Biochemist: How does a nanobody grip a site where small hydrophobic patches lie among charged side chains, partly on helices and partly on proline-rich loops? The target is a Kribbella tetracyclin repressor-like C-terminal domain-containing protein.

Its sequence is: MTPDHPTDQNAVRNLDSPRQLADWAQTLVAHHKRQLASPAPSPRPAGIDDSSSASLHRTWDDLSAGFVSLQHKNLLVDGADPAVLATAFMAALQGGYLLSAIARHTGPLEIAVEMALRQVARSLTDEPPRPHDRSHR

The starting nanobody is: QVQLVESGGGLVQPGGRLRLSCAASGFTSDIIKMQWYRQSPGTERELVAAIMMFVTLTDYGDSVKGRFTISRDNAKTTVYLEMNSLKPEDTATYYCSARVGRERYWGRGTQVTVSS

The predicted pose of the binder on its target:
Amino acid sequence: MTPDHPTDQNAVRNLDSPRQLADWAQTLVAHHKRQLASPAPSPRPAGIDDSSSASLHRTWDDLSAGFVSLQHKNLLVDGADPAVLATAFMAALQGGYLLSAIARHTGPLEIAVEMALRQVARSLTDEPPRPHDRSHR
Amino acid sequence: QVQLVESGGGLVQPGGRLRLSCAASGFTSDIIKMQWYRQSPGTERELVAAIMMFVTLTDYGDSVKGRFTISRDNAKTTVYLEMNSLKPEDTATYYCSARVGRERYWGRGTQVTVSS
């Protein structure tokens, strides 16, 4: 499920840091929590993500672009593949939404987001402390 | 103006406890990771603990694992080091470090002395 808010999708397409990805993912959790807390007297079905496969593809593409942006900023280790990271992150989100819908609370989504962010953290370069030496290097 | 300010150092007896704080201010870009390092005279700085700022992930040096705990206050961009079961070998200057993008910033350090 992707958020309907227009600014949410732009937030991950051009990432300057993994913090922006984490903040975006937390907006998804907060939004889903409000959906689940709503006493759904409305005739519209809530939260059916399958009704918009174009929206799923757009989110997947935005995540891919976001990880490419982090790669271009030299924040990812050399072996990291932005497409793989985006696919794993998207899969975690969809699984988290599905299980949260079944459980009727956001715990599964929160777990999925946390684990996806840990995988991103392990793909970040841990180097370097820049040498204190000047341009000689 | 970016700044890392450590506090909470001091003199403590063996077996004692201290809590160090590191407040980050003036950073315009997101801090990815914060760390504590320590250095005794005549030695290299060694990593004590690290915490990611966007996800719950921590790491510790082998010599402090189980005795020290790193934590953070999301609201204040402040990182803490709870130091328990202190030993004379823990005597050092403790430095806070922040990673922003590929850059690393350092605080001035705070002295911890464990002595009878």

Structural biologist: It has to cover those patches while accommodating the polar groups around them. All the structures and outcomes here are computed predictions, with no experiment behind them. Numbering runs sequentially along each chain, without an antibody scheme.

Biochemist: In the binder's CDR3, R99 lies against target T125 and hydrogen-bonds to its backbone. What does R99L do?

Structural biologist: It is computed to be neutral, so the starting design remains the current lead. Leucine gives up the bond and rests against target D126, which may compensate.

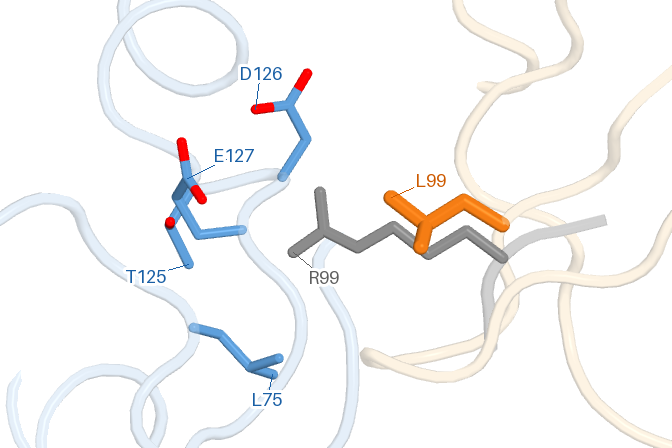
R99L with target L75, T125, D126 and E127, showing the old side chain in gray, the new in orange and target residues in blue. Only one of the repeated predictions is pictured each time, with dashes for its possible hydrogen bonds; the discussion ignores those that don't recur across predictions.

Biochemist: K33 in CDR1 forms a salt bridge with target D126. What about K33L?

Structural biologist: That is expected to hurt badly. No reliable binding arrangement emerges, probably because leucine has no charge to pair with the aspartate.

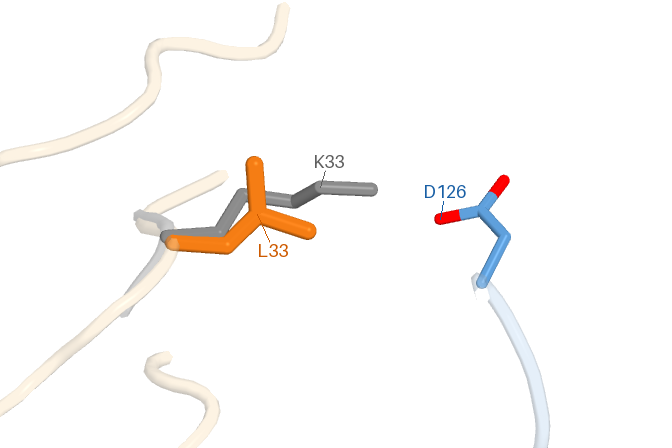
K33L laid onto the earlier design's pose, with target D126.

Biochemist: F54 in CDR2 sits among target P18, R19, A22, A121 and L124. How does F54A fare?

Structural biologist: It is computed to be strongly unfavorable, and the nanobody cannot be placed with confidence. A methyl group presumably leaves empty most of the hydrophobic space the ring fills.

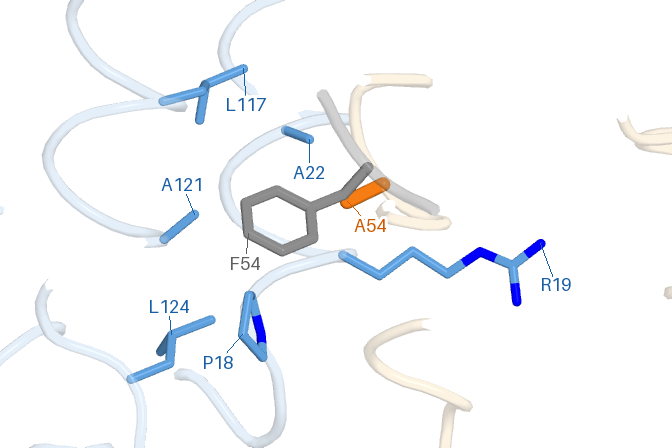
F54A with target P18, R19, A22, L117, A121 and L124.

Biochemist: D30 in CDR1 touches target S17 and R19, hydrogen-bonding to the serine. And D30L?

Structural biologist: The replacement is expected to hurt greatly. The complex becomes uncertain; likely costs are the hydrogen bond and a negative charge near the target's arginine.

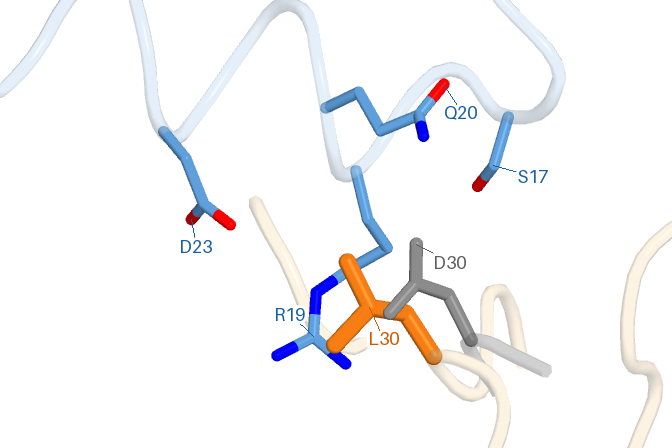
D30L with target S17, R19, Q20 and D23.

Biochemist: G101 in CDR3 only grazes target L75. What happens with G101F?

Structural biologist: This variant is computed to be unfavorable. There are no dependable contacts to inspect, but the ring may crowd the site, or the loop may need glycine's flexibility.

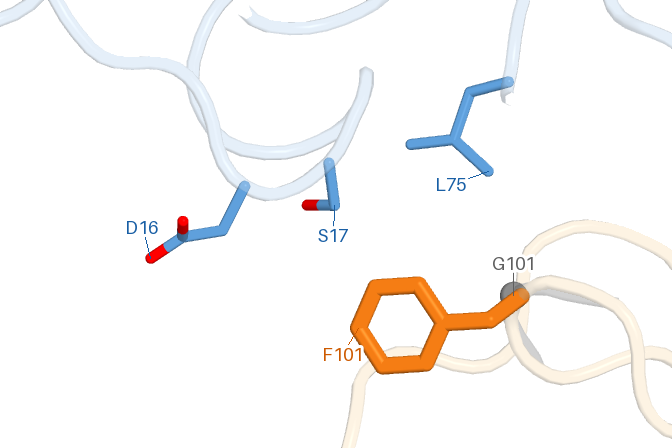
G101F with target D16, S17 and L75.

Biochemist: Back at the binder ring between target P18 and A121, what about F54L?

Structural biologist: It is expected to hurt severely, leaving the binding geometry unresolved. Hydrophobicity alone seems insufficient, as leucine lacks phenylalanine's size and flat face.

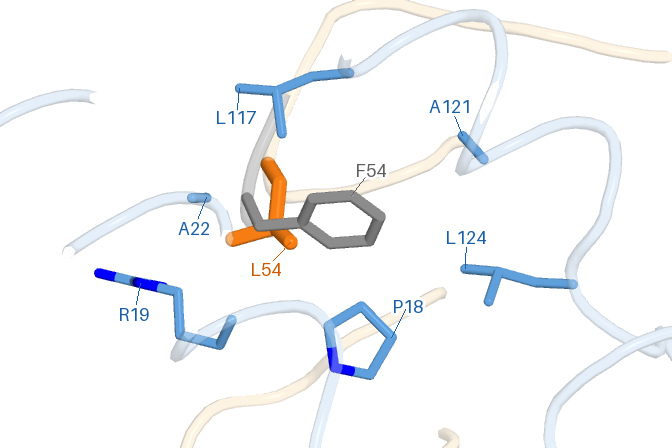
F54L with target P18, R19, A22, L117, A121 and L124.

Biochemist: And R99Q, at the binder arginine that bonds to target T125?

Structural biologist: Little change is expected, and it is not carried forward. Glutamine keeps the hydrogen bond to that backbone, suggesting the charge is dispensable in this design.

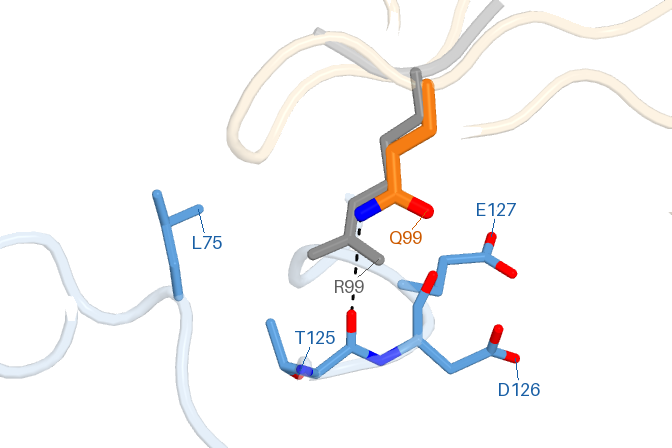
R99Q with target L75, T125, D126 and E127.

Biochemist: K33N puts a polar amide in place of the lysine paired with target D126. What follows?

Structural biologist: The result is computed to be highly unfavorable, with no trustworthy placement. Together with K33L, it suggests the position needs lysine's charge, its reach, or both.

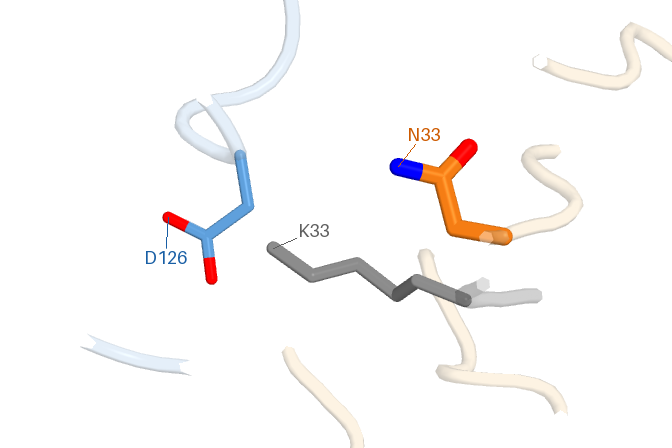
K33N with target D126.

Biochemist: R104 in CDR3 makes only glancing contact with target D126. What does R104Y do?

Structural biologist: It is expected to help greatly, and this variant becomes the current lead. Tyrosine lies against target E127 and P129 and hydrogen-bonds to the E127 backbone. Elsewhere, binder Y37 meets target P129, binder R99 gains a hydrogen bond to target T125, and binder R102 forms a salt bridge with target E127. Aromatic rings pair well with proline, which may settle this target loop against the nanobody.

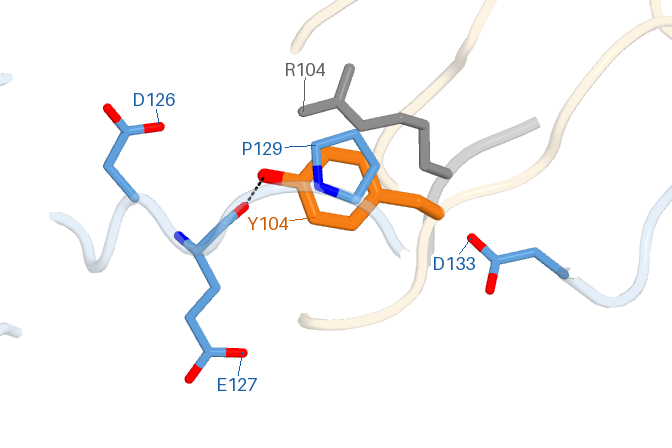
R104Y with target D126, E127, P129 and D133.

Biochemist: V55 in CDR2 contacts target E114, L117 and R118. With R104Y carried forward, how does V55I fare?

Structural biologist: It is computed to be strongly unfavorable. Isoleucine keeps E114 and L117 but loses R118, and binder T56 loses its hydrogen bonds to target E114. The extra carbon may push CDR2 off its fit against the helix.

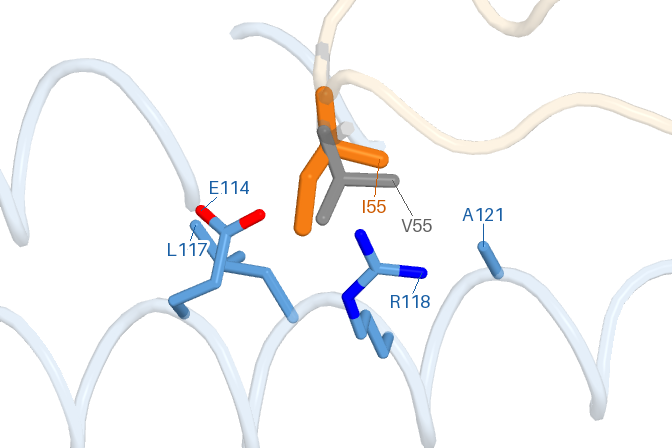
V55I with target E114, L117, R118 and A121.

Biochemist: Binder Y104 now touches target E127 and P129. What about Y104W?

Structural biologist: That is computed to be roughly neutral, so tyrosine stays. Tryptophan retains the E127 backbone bond and the P129 contact, suggesting that either hydrogen-bonding aromatic can serve.

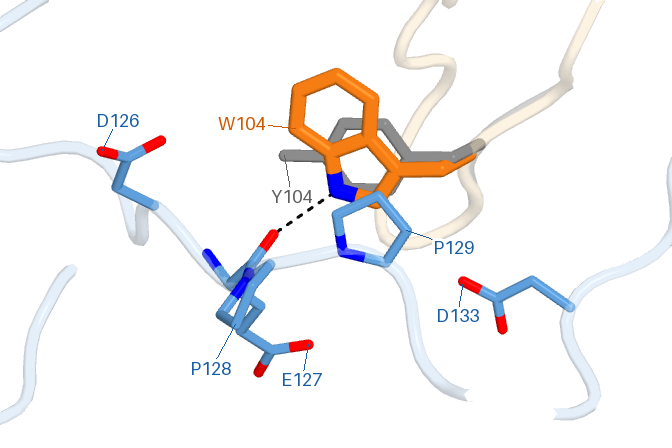
Y104W with target D126, E127, P128, P129 and D133.

Biochemist: In the current lead, R99 bonds to both backbone and side chain of target T125. What does R99L do here?

Structural biologist: Now it is expected to hurt badly. Leucine scarcely reaches T125, binder R102 loses its salt bridge to target E127, and binder W106 loses its hold on target R130. A replacement that is neutral in the starting design apparently disrupts a network that forms with Y104.

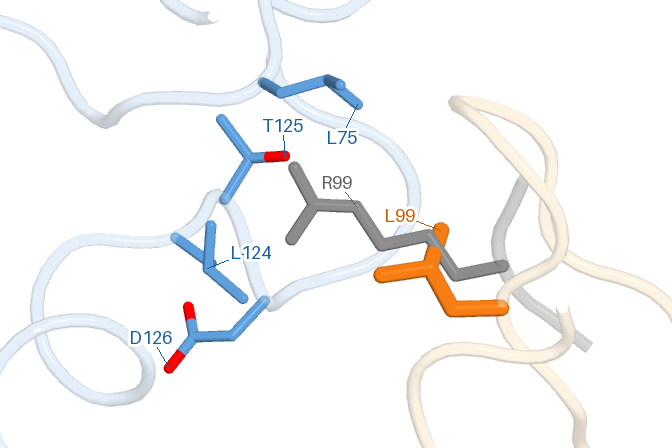
R99L with target L75, L124, T125 and D126.

Biochemist: T56 in CDR2 hydrogen-bonds through its backbone to target E114 and R118, and through its side chain to E114. And T56Q?

Structural biologist: The variant is computed to be unfavorable. The backbone bonds survive, but glutamine's side chain merely touches E114. Threonine's short hydroxyl is probably better placed.

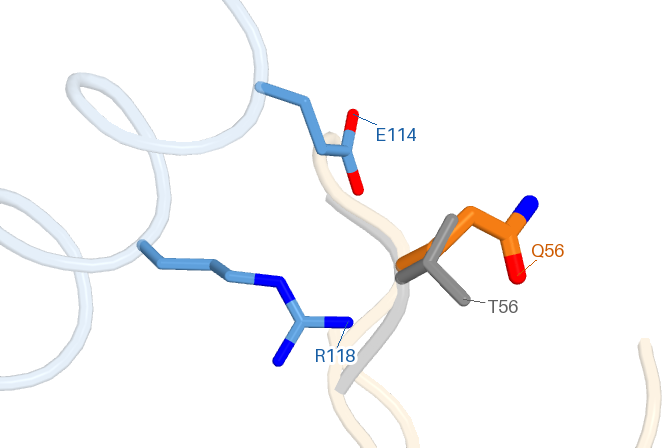
T56Q with target E114 and R118.

Biochemist: I32 in CDR1 rests on target P18. What comes of I32M?

Structural biologist: It is expected to hurt. Methionine keeps P18 and adds target L75, and binder Y104 gains target P128, but binder W106 loses its packing and hydrogen bond with target R130. That distant loss may outweigh the gains; the local contacts do not explain the result.

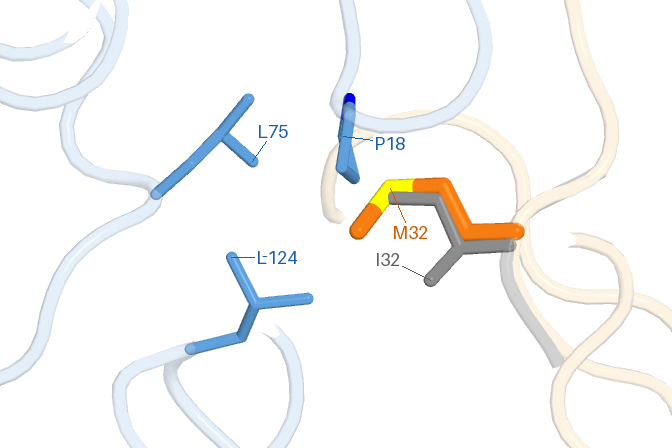
I32M with target P18, L75 and L124.

Biochemist: F54Y adds a hydroxyl to the binder ring beside target A22, A121 and L124. How does that fare?

Structural biologist: It is computed to be very unfavorable, and no convincing complex emerges. The hydroxyl may clash or be buried without a partner. With alanine and leucine also disfavored, the pocket seems closely matched to phenylalanine.

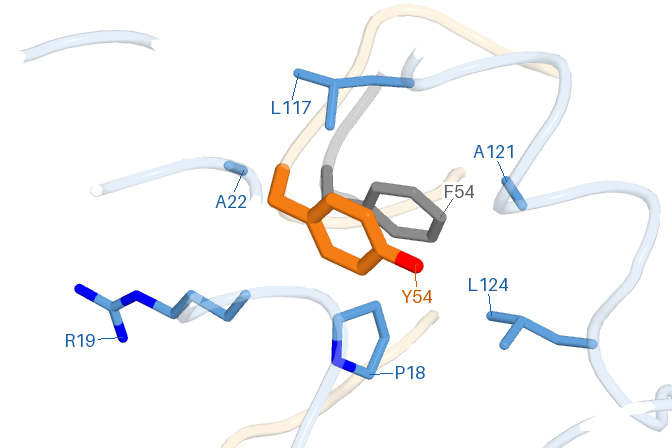
F54Y with target P18, R19, A22, L117, A121 and L124.

Biochemist: M52 in CDR2 touches target A121. What about M52W?

Structural biologist: This replacement is expected to help, and it joins R104Y in the current lead. Tryptophan still contacts A121, while binder F54 gains target L117 and binder D59 forms a salt bridge with target R122. The larger, stiffer side chain may seat CDR2 better along the helix.

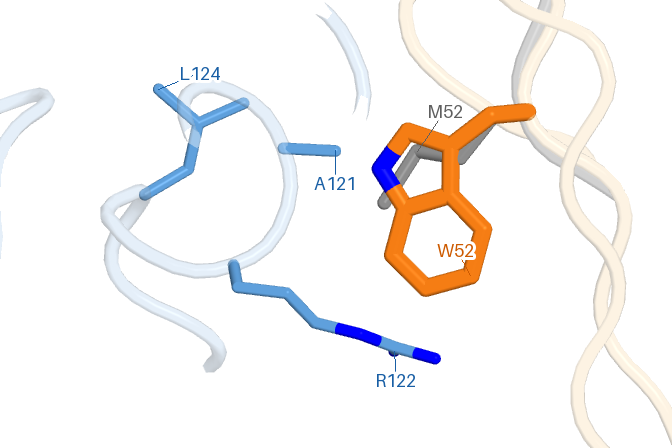
M52W with target A121, R122 and L124.

Biochemist: Which design comes out best overall?

Structural biologist: M52W+R104Y, which is computed to be far more favorable than the start and has a confidently predicted interface. Its sequence is: QVQLVESGGGLVQPGGRLRLSCAASGFTSDIIKMQWYRQSPGTERELVAAIWMFVTLTDYGDSVKGRFTISRDNAKTTVYLEMNSLKPEDTATYYCSARVGREYYWGRGTQVTVSS

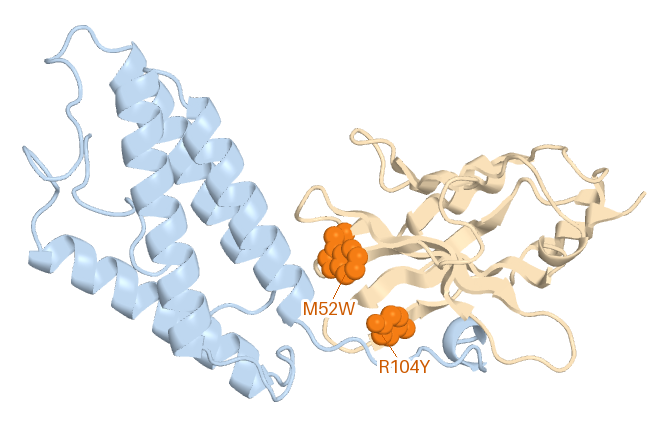
The whole final complex, with the target pale blue, the binder pale orange and the M52W+R104Y side chains as orange spheres.

Biochemist: So what does this target want from a binder?

Structural biologist: Against the helices, the predictions favor closely fitted hydrophobic side chains on the binder: F54 in the pocket, a compact V55, W52 over target A121 and I32 on target P18. Around them, they favor polar partners, with binder D30 at target S17, binder K33 at target D126 and binder T56 at target E114.

Along the target loop from T125 to P129, they favor a hydrogen-bonding aromatic at binder position 104, tyrosine or tryptophan. With Y104 present, they also favor keeping binder R99 to bond with target T125.

They argue against shrinking or hydroxylating the binder's F54, removing the charges at D30 and K33, lengthening I32 or T56, and adding bulk at V55 or G101. A position that tolerates a replacement in one design may stop tolerating it once its neighbors engage the target.